Interviewer: The target is a YbhB YbcL family protein from Oleidesulfovibrio.

Its sequence is: MKLKSPIFEQGELLPAANPQHGGESPPLAWEDVPEGTASFVLLCDDPDADGGTATLWMLYNLPADLRSLEAGIADDFAPLKGAAHGINTRGNCRYDAPQPSCHPRRVYYRLYALDSRLSLKAGIARGQLVRAMEGHIISEASLTTVVGSAHTA

The starting minibinder is: SKEKIKKGIKNILAVIENYEDYIEKEPEPLEEDIQEFLDLFGNALKTAKEAGVNLKMSNEEIDALIKFLKEHPEYISAYFKAEKKFLEELLKQQ

Folding the sequences together gives this model.
Amino acid sequence: MKLKSPIFEQGELLPAANPQHGGESPPLAWEDVPEGTASFVLLCDDPDADGGTATLWMLYNLPADLRSLEAGIADDFAPLKGAAHGINTRGNCRYDAPQPSCHPRRVYYRLYALDSRLSLKAGIARGQLVRAMEGHIISEASLTTVVGSAHTA
Amino acid sequence: SKEKIKKGIKNILAVIENYEDYIEKEPEPLEEDIQEFLDLFGNALKTAKEAGVNLKMSNEEIDALIKFLKEHPEYISAYFKAEKKFLEELLKQQ
Repeated sequence: MKLKSPIFEQGELLPAANPQHGGESPPLAWEDVPEGTASFVLLCDDPDADGGTATLWMLYNLPADLRSLEAGIADDFAPLKGAAHGINTRGNCRYDAPQPSCHPRRVYYRLYALDSRLSLKAGIARGQLVRAMEGHIISEASLTTVVGSAHTA
Repeated sequence: SKEKIKKGIKNILAVIENYEDYIEKEPEPLEEDIQEFLDLFGNALKTAKEAGVNLKMSNEEIDALIKFLKEHPEYISAYFKAEKKFLEELLKQQ
């Protein structure tokens, strides 16, 4: 399985500023989905956050026929048919962009293909999601970007 | 906006309800799981305040509450039951 974005390459350094709304999720696309996929889970992490690794985004029960996400996924508990947002480190059920910082931030997107749908309501914590996924993961893909704080000084 | 306020309240309620489900189903709750729920609760309170929810609590009072509940986990369920009732009433007023 392979995960990509139409707006950045694997490992690309992106400017810190999305002009006025740097809080929107990026568009994503994936391919080479294994046979027997019943759902996907998407996780987005910032391991360089102040205070340790922050979970920025959790989407689970993404439909098995889905191959892309548009930019700016809605701030809803159920942003897509059948899918749900988990609660992120900031206490939101949505994508939250990395908090502004004086140093570059690595942002890790991980997509998991699962052999079942998860019997979970919206708003699940990361630990609950990870435990529910155990034994169901049939493929994994990752996409990493660096959100730069390329300052003039 | 009223939509951001409602969502902030609902996010806090989601943390409380997930904790209640966890405690109901888990005969021996892990200390680290309880700490995760409490950290998420504190962060959801602060984020809801930023969205305009009037919780009548400072960030320092939220931090003190989270510290107290971590030190006295026997009070979490009673506190969450009362907080849930308050938040459900606040949501109706929006």

Designer: Every structure and change in binding discussed here comes from prediction rather than measurement.

Interviewer: What does K25E, in the binder's first helix, do?

Designer: It ranks about the same as the starting design, which stays the reference, the best design so far. Neither lysine nor glutamate keeps up a contact with the target, which probably explains why reversing the charge matters so little.

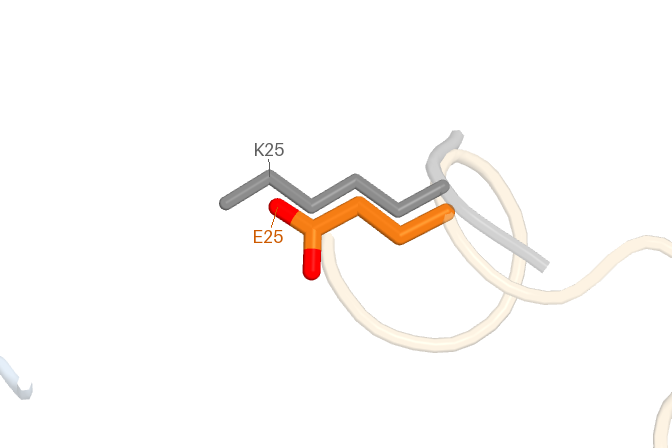
K25E, with the old side chain in gray and the new in orange; target residues, otherwise blue, are too distant to appear. Throughout, dashed lines are the polar contacts of just the one model drawn; the description keeps to bonds found in a majority of the models.

Interviewer: And L45M, in the second helix?

Designer: The modelled interaction gets stronger, and this candidate becomes the reference. Neither side chain has a lasting contact with the target, but binder L40 now rests against target I87. The more flexible methionine may let the helix settle differently, an indirect effect that I can only infer.

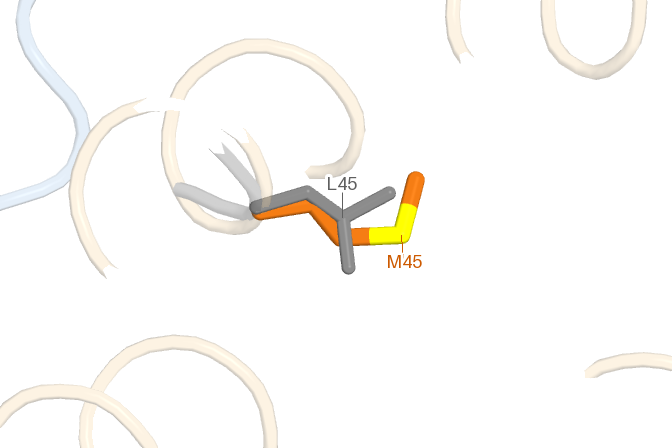
L45M, with no target residue near enough to be drawn.

Interviewer: With M45 in place, how does D33Y in the same helix fare?

Designer: It ranks worse. The aspartate forms a salt bridge with target R131. Tyrosine instead lies against target G127 and R131 and hydrogen-bonds to the G127 backbone, while binder L40 loses its contact with target I87. The new contacts apparently do not make up for those lost, so D33 stays.

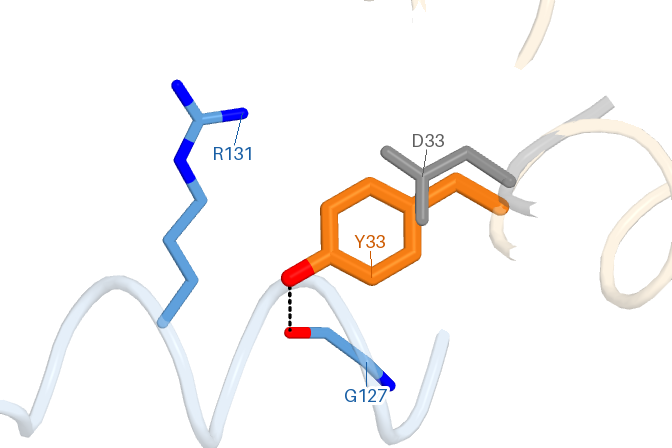
D33Y beside target G127 and R131.

Interviewer: What about N18I, in the first helix?

Designer: That is predicted to impair binding severely. The asparagine hydrogen-bonds to the backbone of target A122 and G123 and leans on I124 in the same loop. Isoleucine's side chain cannot make those bonds, a plausible cause of the drop. The candidate has no reliable bound arrangement, so I cannot describe its contacts.

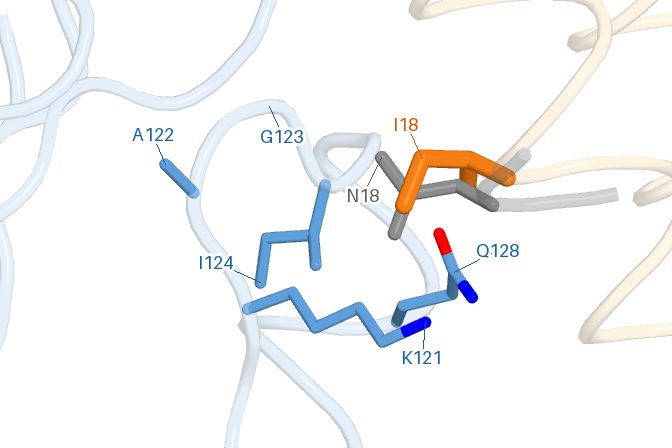
N18I with target K121, A122, G123, I124 and Q128.

Interviewer: How does D33N+N43P, both in the second helix, compare with the reference?

Designer: It is inferior by the score. Neutral N33 only grazes target R131, with the salt bridge gone. P43 sits against target R90 but lacks the asparagine's hydrogen bond to the target T89 backbone. Elsewhere, binder Y22 meets target Q128, and binder L40 leaves target I87. Proline may also strain the helix, but the two mutations' effects cannot be separated.

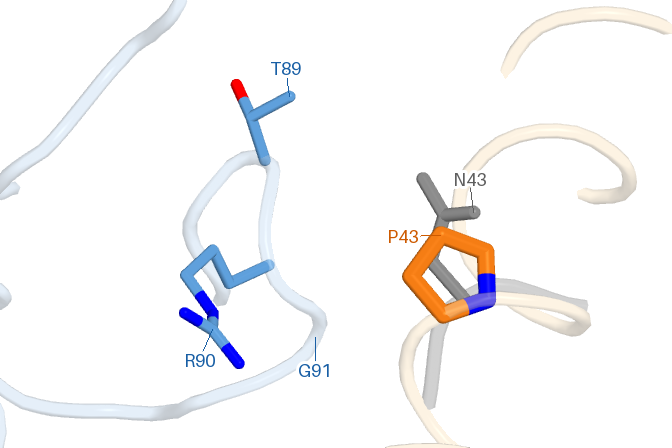
N43P near target T89, R90 and G91.

Interviewer: What happens with K7D, early in the first helix?

Designer: The modelled interaction gets much weaker. The lysine lies along target D75 and F77, forms a salt bridge with D75, and hydrogen-bonds to the backbone of target C93. Aspartate sustains none of this. It is short, and its negative charge is probably unwelcome beside D75.

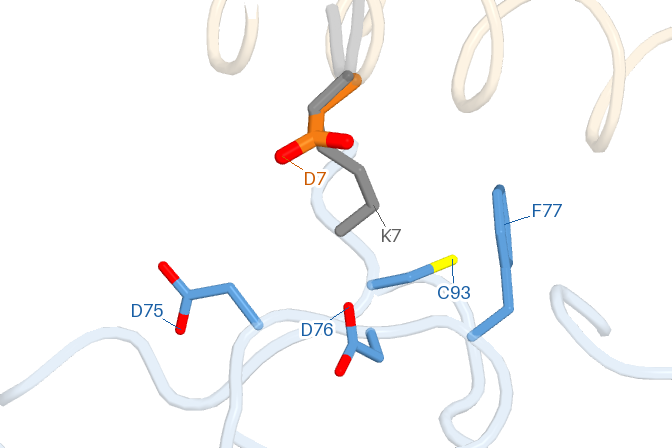
K7D with target D75, D76, F77 and C93.

Interviewer: And K7M at the same position?

Designer: This candidate ranks worse than the reference. Methionine preserves the packing against target D75 and F77, but the salt bridge and hydrogen bond disappear, as does the contact between binder E36 and target A125. The penalty is smaller than with aspartate, suggesting that a long, uncharged side chain does part of lysine's job.

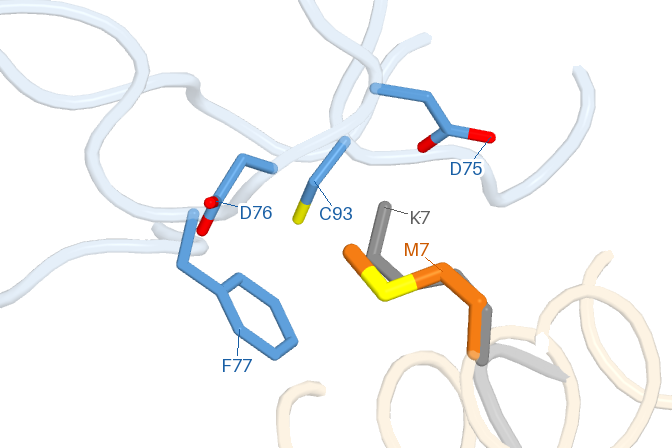
K7M alongside target D75, D76, F77 and C93.

Interviewer: Where does L40K, in the middle of the second helix, rank?

Designer: Far worse than the reference. Leucine sits against two nonpolar target residues, I87 and A125. Lysine touches target I87, N88 and T89, giving up A125 without gaining a salt bridge. I infer that it is costly to bring an unpaired charge into this patch.

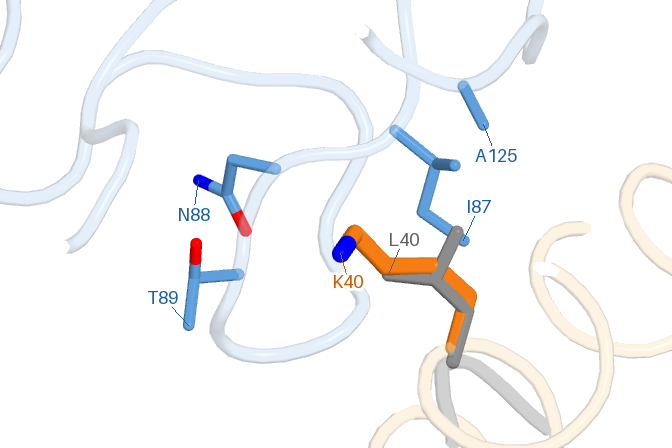
L40K among target I87, N88, T89 and A125.

Interviewer: What comes of N11S+E50D, one mutation in each of those helices?

Designer: The pair is predicted to impair binding greatly. In the reference, binder N11 lightly brushes target F77, I87, G91, N92 and C93, while binder E50 forms a salt bridge with target R90. Both replacements are shorter and may fall short of their partners. However, the candidate's placement is too uncertain to show that, and neither mutation can be blamed individually.

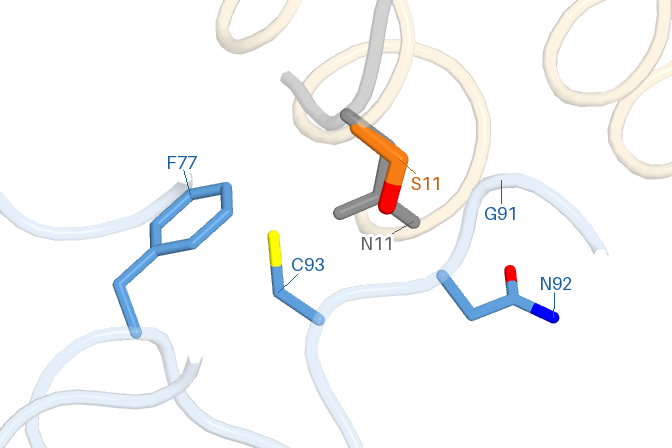
N11S with target F77, G91, N92 and C93.

Interviewer: Back at binder position 40, what does L40F do?

Designer: It makes the modelled interaction much weaker, and no trustworthy bound structure emerges. Phenylalanine is nonpolar like leucine, but its rigid ring may not fit beside target I87 and A125. Together with the lysine result, this suggests that shape matters here as well as polarity.

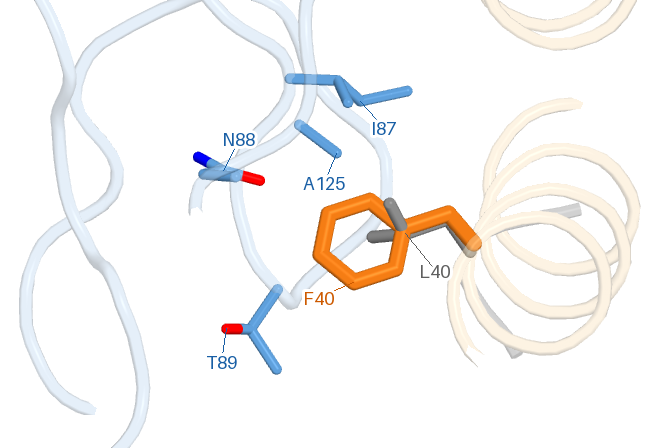
L40F beside target I87, N88, T89 and A125.

Interviewer: How about K7G in the first helix?

Designer: By the score, it is far inferior. With no side chain, glycine gives up the lysine's contacts with target D75, F77 and C93, and it may loosen the helix too. A large drop at this position evidently does not require an added negative charge.

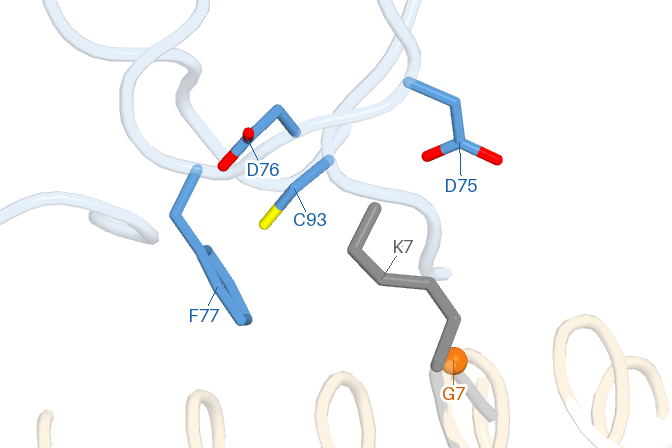
K7G near target D75, D76, F77 and C93.

Interviewer: What is the prediction for T47Q, in the second helix?

Designer: The ranking is essentially unchanged, so the reference still carries only L45M. Threonine hydrogen-bonds to the backbone of target R90. Glutamine instead rests against target R90 and N92 and bonds to N92, while binder V15 loses touch with target I87. The gains and losses seem to cancel.

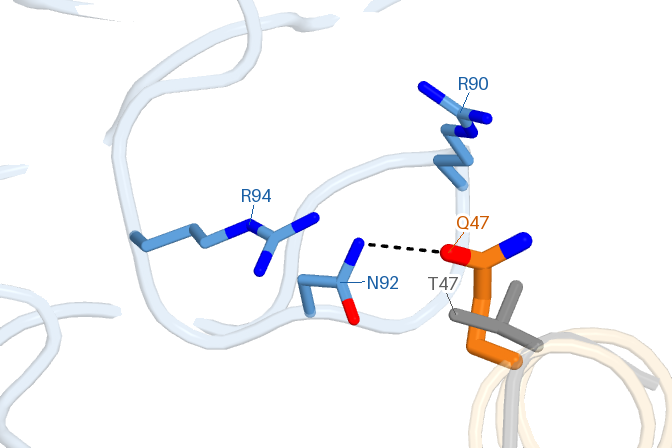
T47Q with target R90, N92 and R94.

Interviewer: And A14V in the first helix with T47S in the second, A14V+T47S?

Designer: That is predicted to improve binding, and both mutations join L45M in the reference. Valine keeps alanine's contact with target F77 and also reaches target G123. Serine retains the hydrogen bond to the target R90 backbone. The gain comes even though binder N18 stops leaning on target I124 and binder D21 loses its salt bridge to target K121. Fuller packing by valine is a possible reason, but neither mutation appears alone, so the credit belongs to the pair.

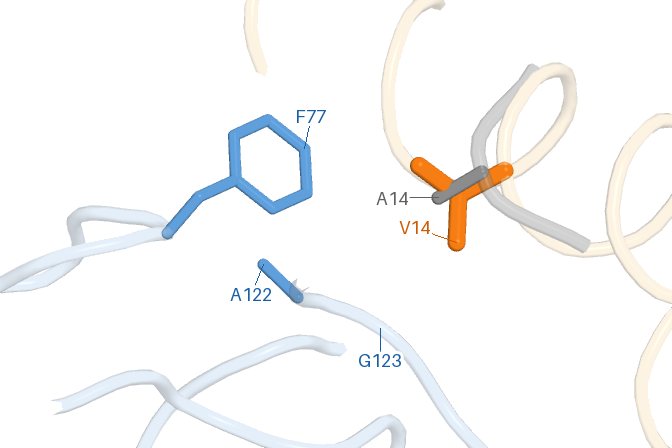
A14V beside target F77, A122 and G123.

Interviewer: On that reference, how does N11I in the first helix do?

Designer: It ranks far worse. Here the asparagine hydrogen-bonds to target N92, and isoleucine replaces that bond with packing against target F77, I87 and N92. Binder K7 gains a bond to the target D75 backbone, but binder V15 and A44 part from target I87 and G91, respectively. The site seems to prefer a polar amide to branched, nonpolar bulk.

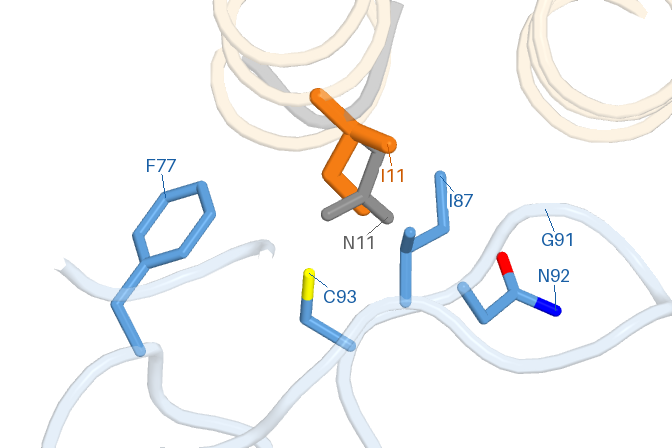
N11I among target F77, I87, G91, N92 and C93.

Interviewer: What follows from E36L, in the second helix?

Designer: A much weaker modelled interaction. The glutamate only skims target A125, R126 and G127, whereas leucine contacts target I87, and the salt bridge between binder D33 and target R131 is lost. Glutamate's light contacts hardly explain so large a drop. The change of partners suggests that the binder shifts on the target.

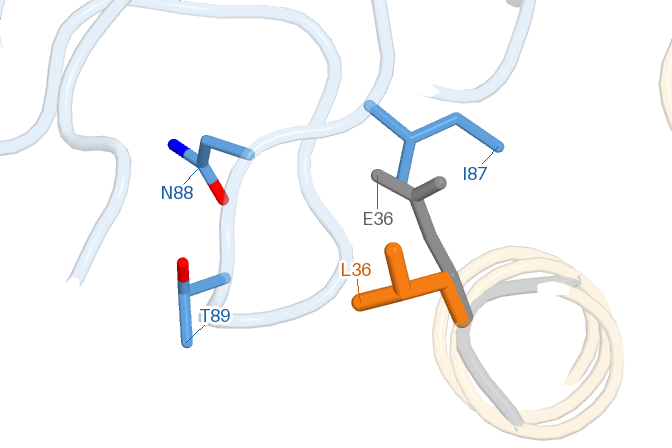
E36L with target I87, N88 and T89, the old binder superimposed on the new pose.

Interviewer: How does K7Y, in the first helix, compare?

Designer: It is inferior to the reference by the score. Tyrosine lies against target D75, F77 and C93 and keeps a hydrogen bond to the C93 backbone. It lacks the salt bridge to D75 and the contact with target D76, and binder V15 comes away from target I87. As with methionine, retaining some contacts appears to soften the loss without replacing the positive charge.

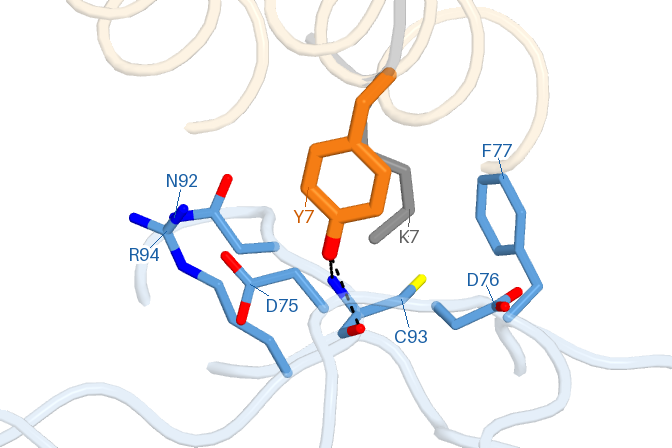
K7Y with target D75, D76, F77, N92, C93 and R94.

Interviewer: And F37L, in the second helix?

Designer: It ranks better and becomes the reference. Phenylalanine makes only glancing contact with target Q128, and leucine makes similarly faint contact with target A125. Meanwhile, binder N18 gains a hydrogen bond to Q128. Removing the ring may make room for that bond, since leucine's own contact explains little.

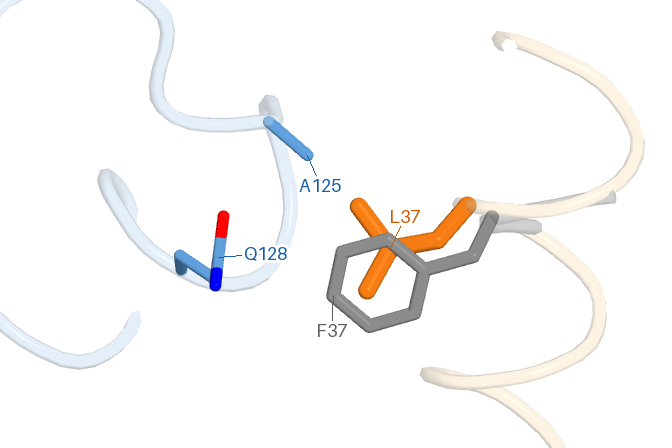
F37L near target A125 and Q128.

Interviewer: Which design is best overall?

Designer: The one carrying A14V+F37L+L45M+T47S. It ranks far better than the starting design, and its interface is predicted with confidence.

Its sequence is: SKEKIKKGIKNILVVIENYEDYIEKEPEPLEEDIQELLDLFGNAMKSAKEAGVNLKMSNEEIDALIKFLKEHPEYISAYFKAEKKFLEELLKQQ

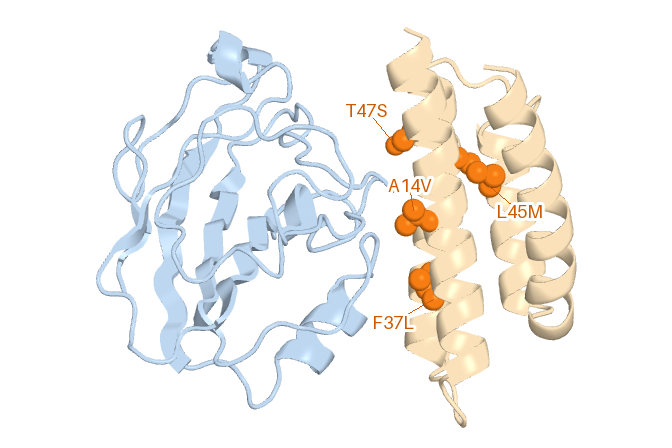
The final complex, with the target in pale blue, the binder in pale orange and the side chains that differ from the start as orange spheres.

Interviewer: What does this target want from a binder?

Designer: The predictions favor two helices that combine precise polar contacts with compact nonpolar packing. On the first, binder position 7 is best served by a long, positive side chain reaching target D75 and the C93 backbone. Asparagine suits position 11, bonding to target N92, and position 18, bonding to target G123 and Q128. Binder K10 and V14 cover target F77, and binder V15 meets target I87.

On the second helix, they favor acidic residues at 33 and 50, facing target R131 and R90, with glutamate kept at 36 and leucine at 40 beside target A125. Binder N43 and a small hydroxyl side chain at 47 bond to the backbone of target T89 and R90. The evidence for 43 and 50, and for choosing V14 and S47, rests on contacts and paired mutations. Leucine at 37 and methionine at 45 are favored too, probably indirectly.

The predictions argue against replacing K7, putting isoleucine at 11 or 18, trading the acids at 33 or 36 for hydrophobic bulk, and placing a positive charge or an aromatic ring at 40.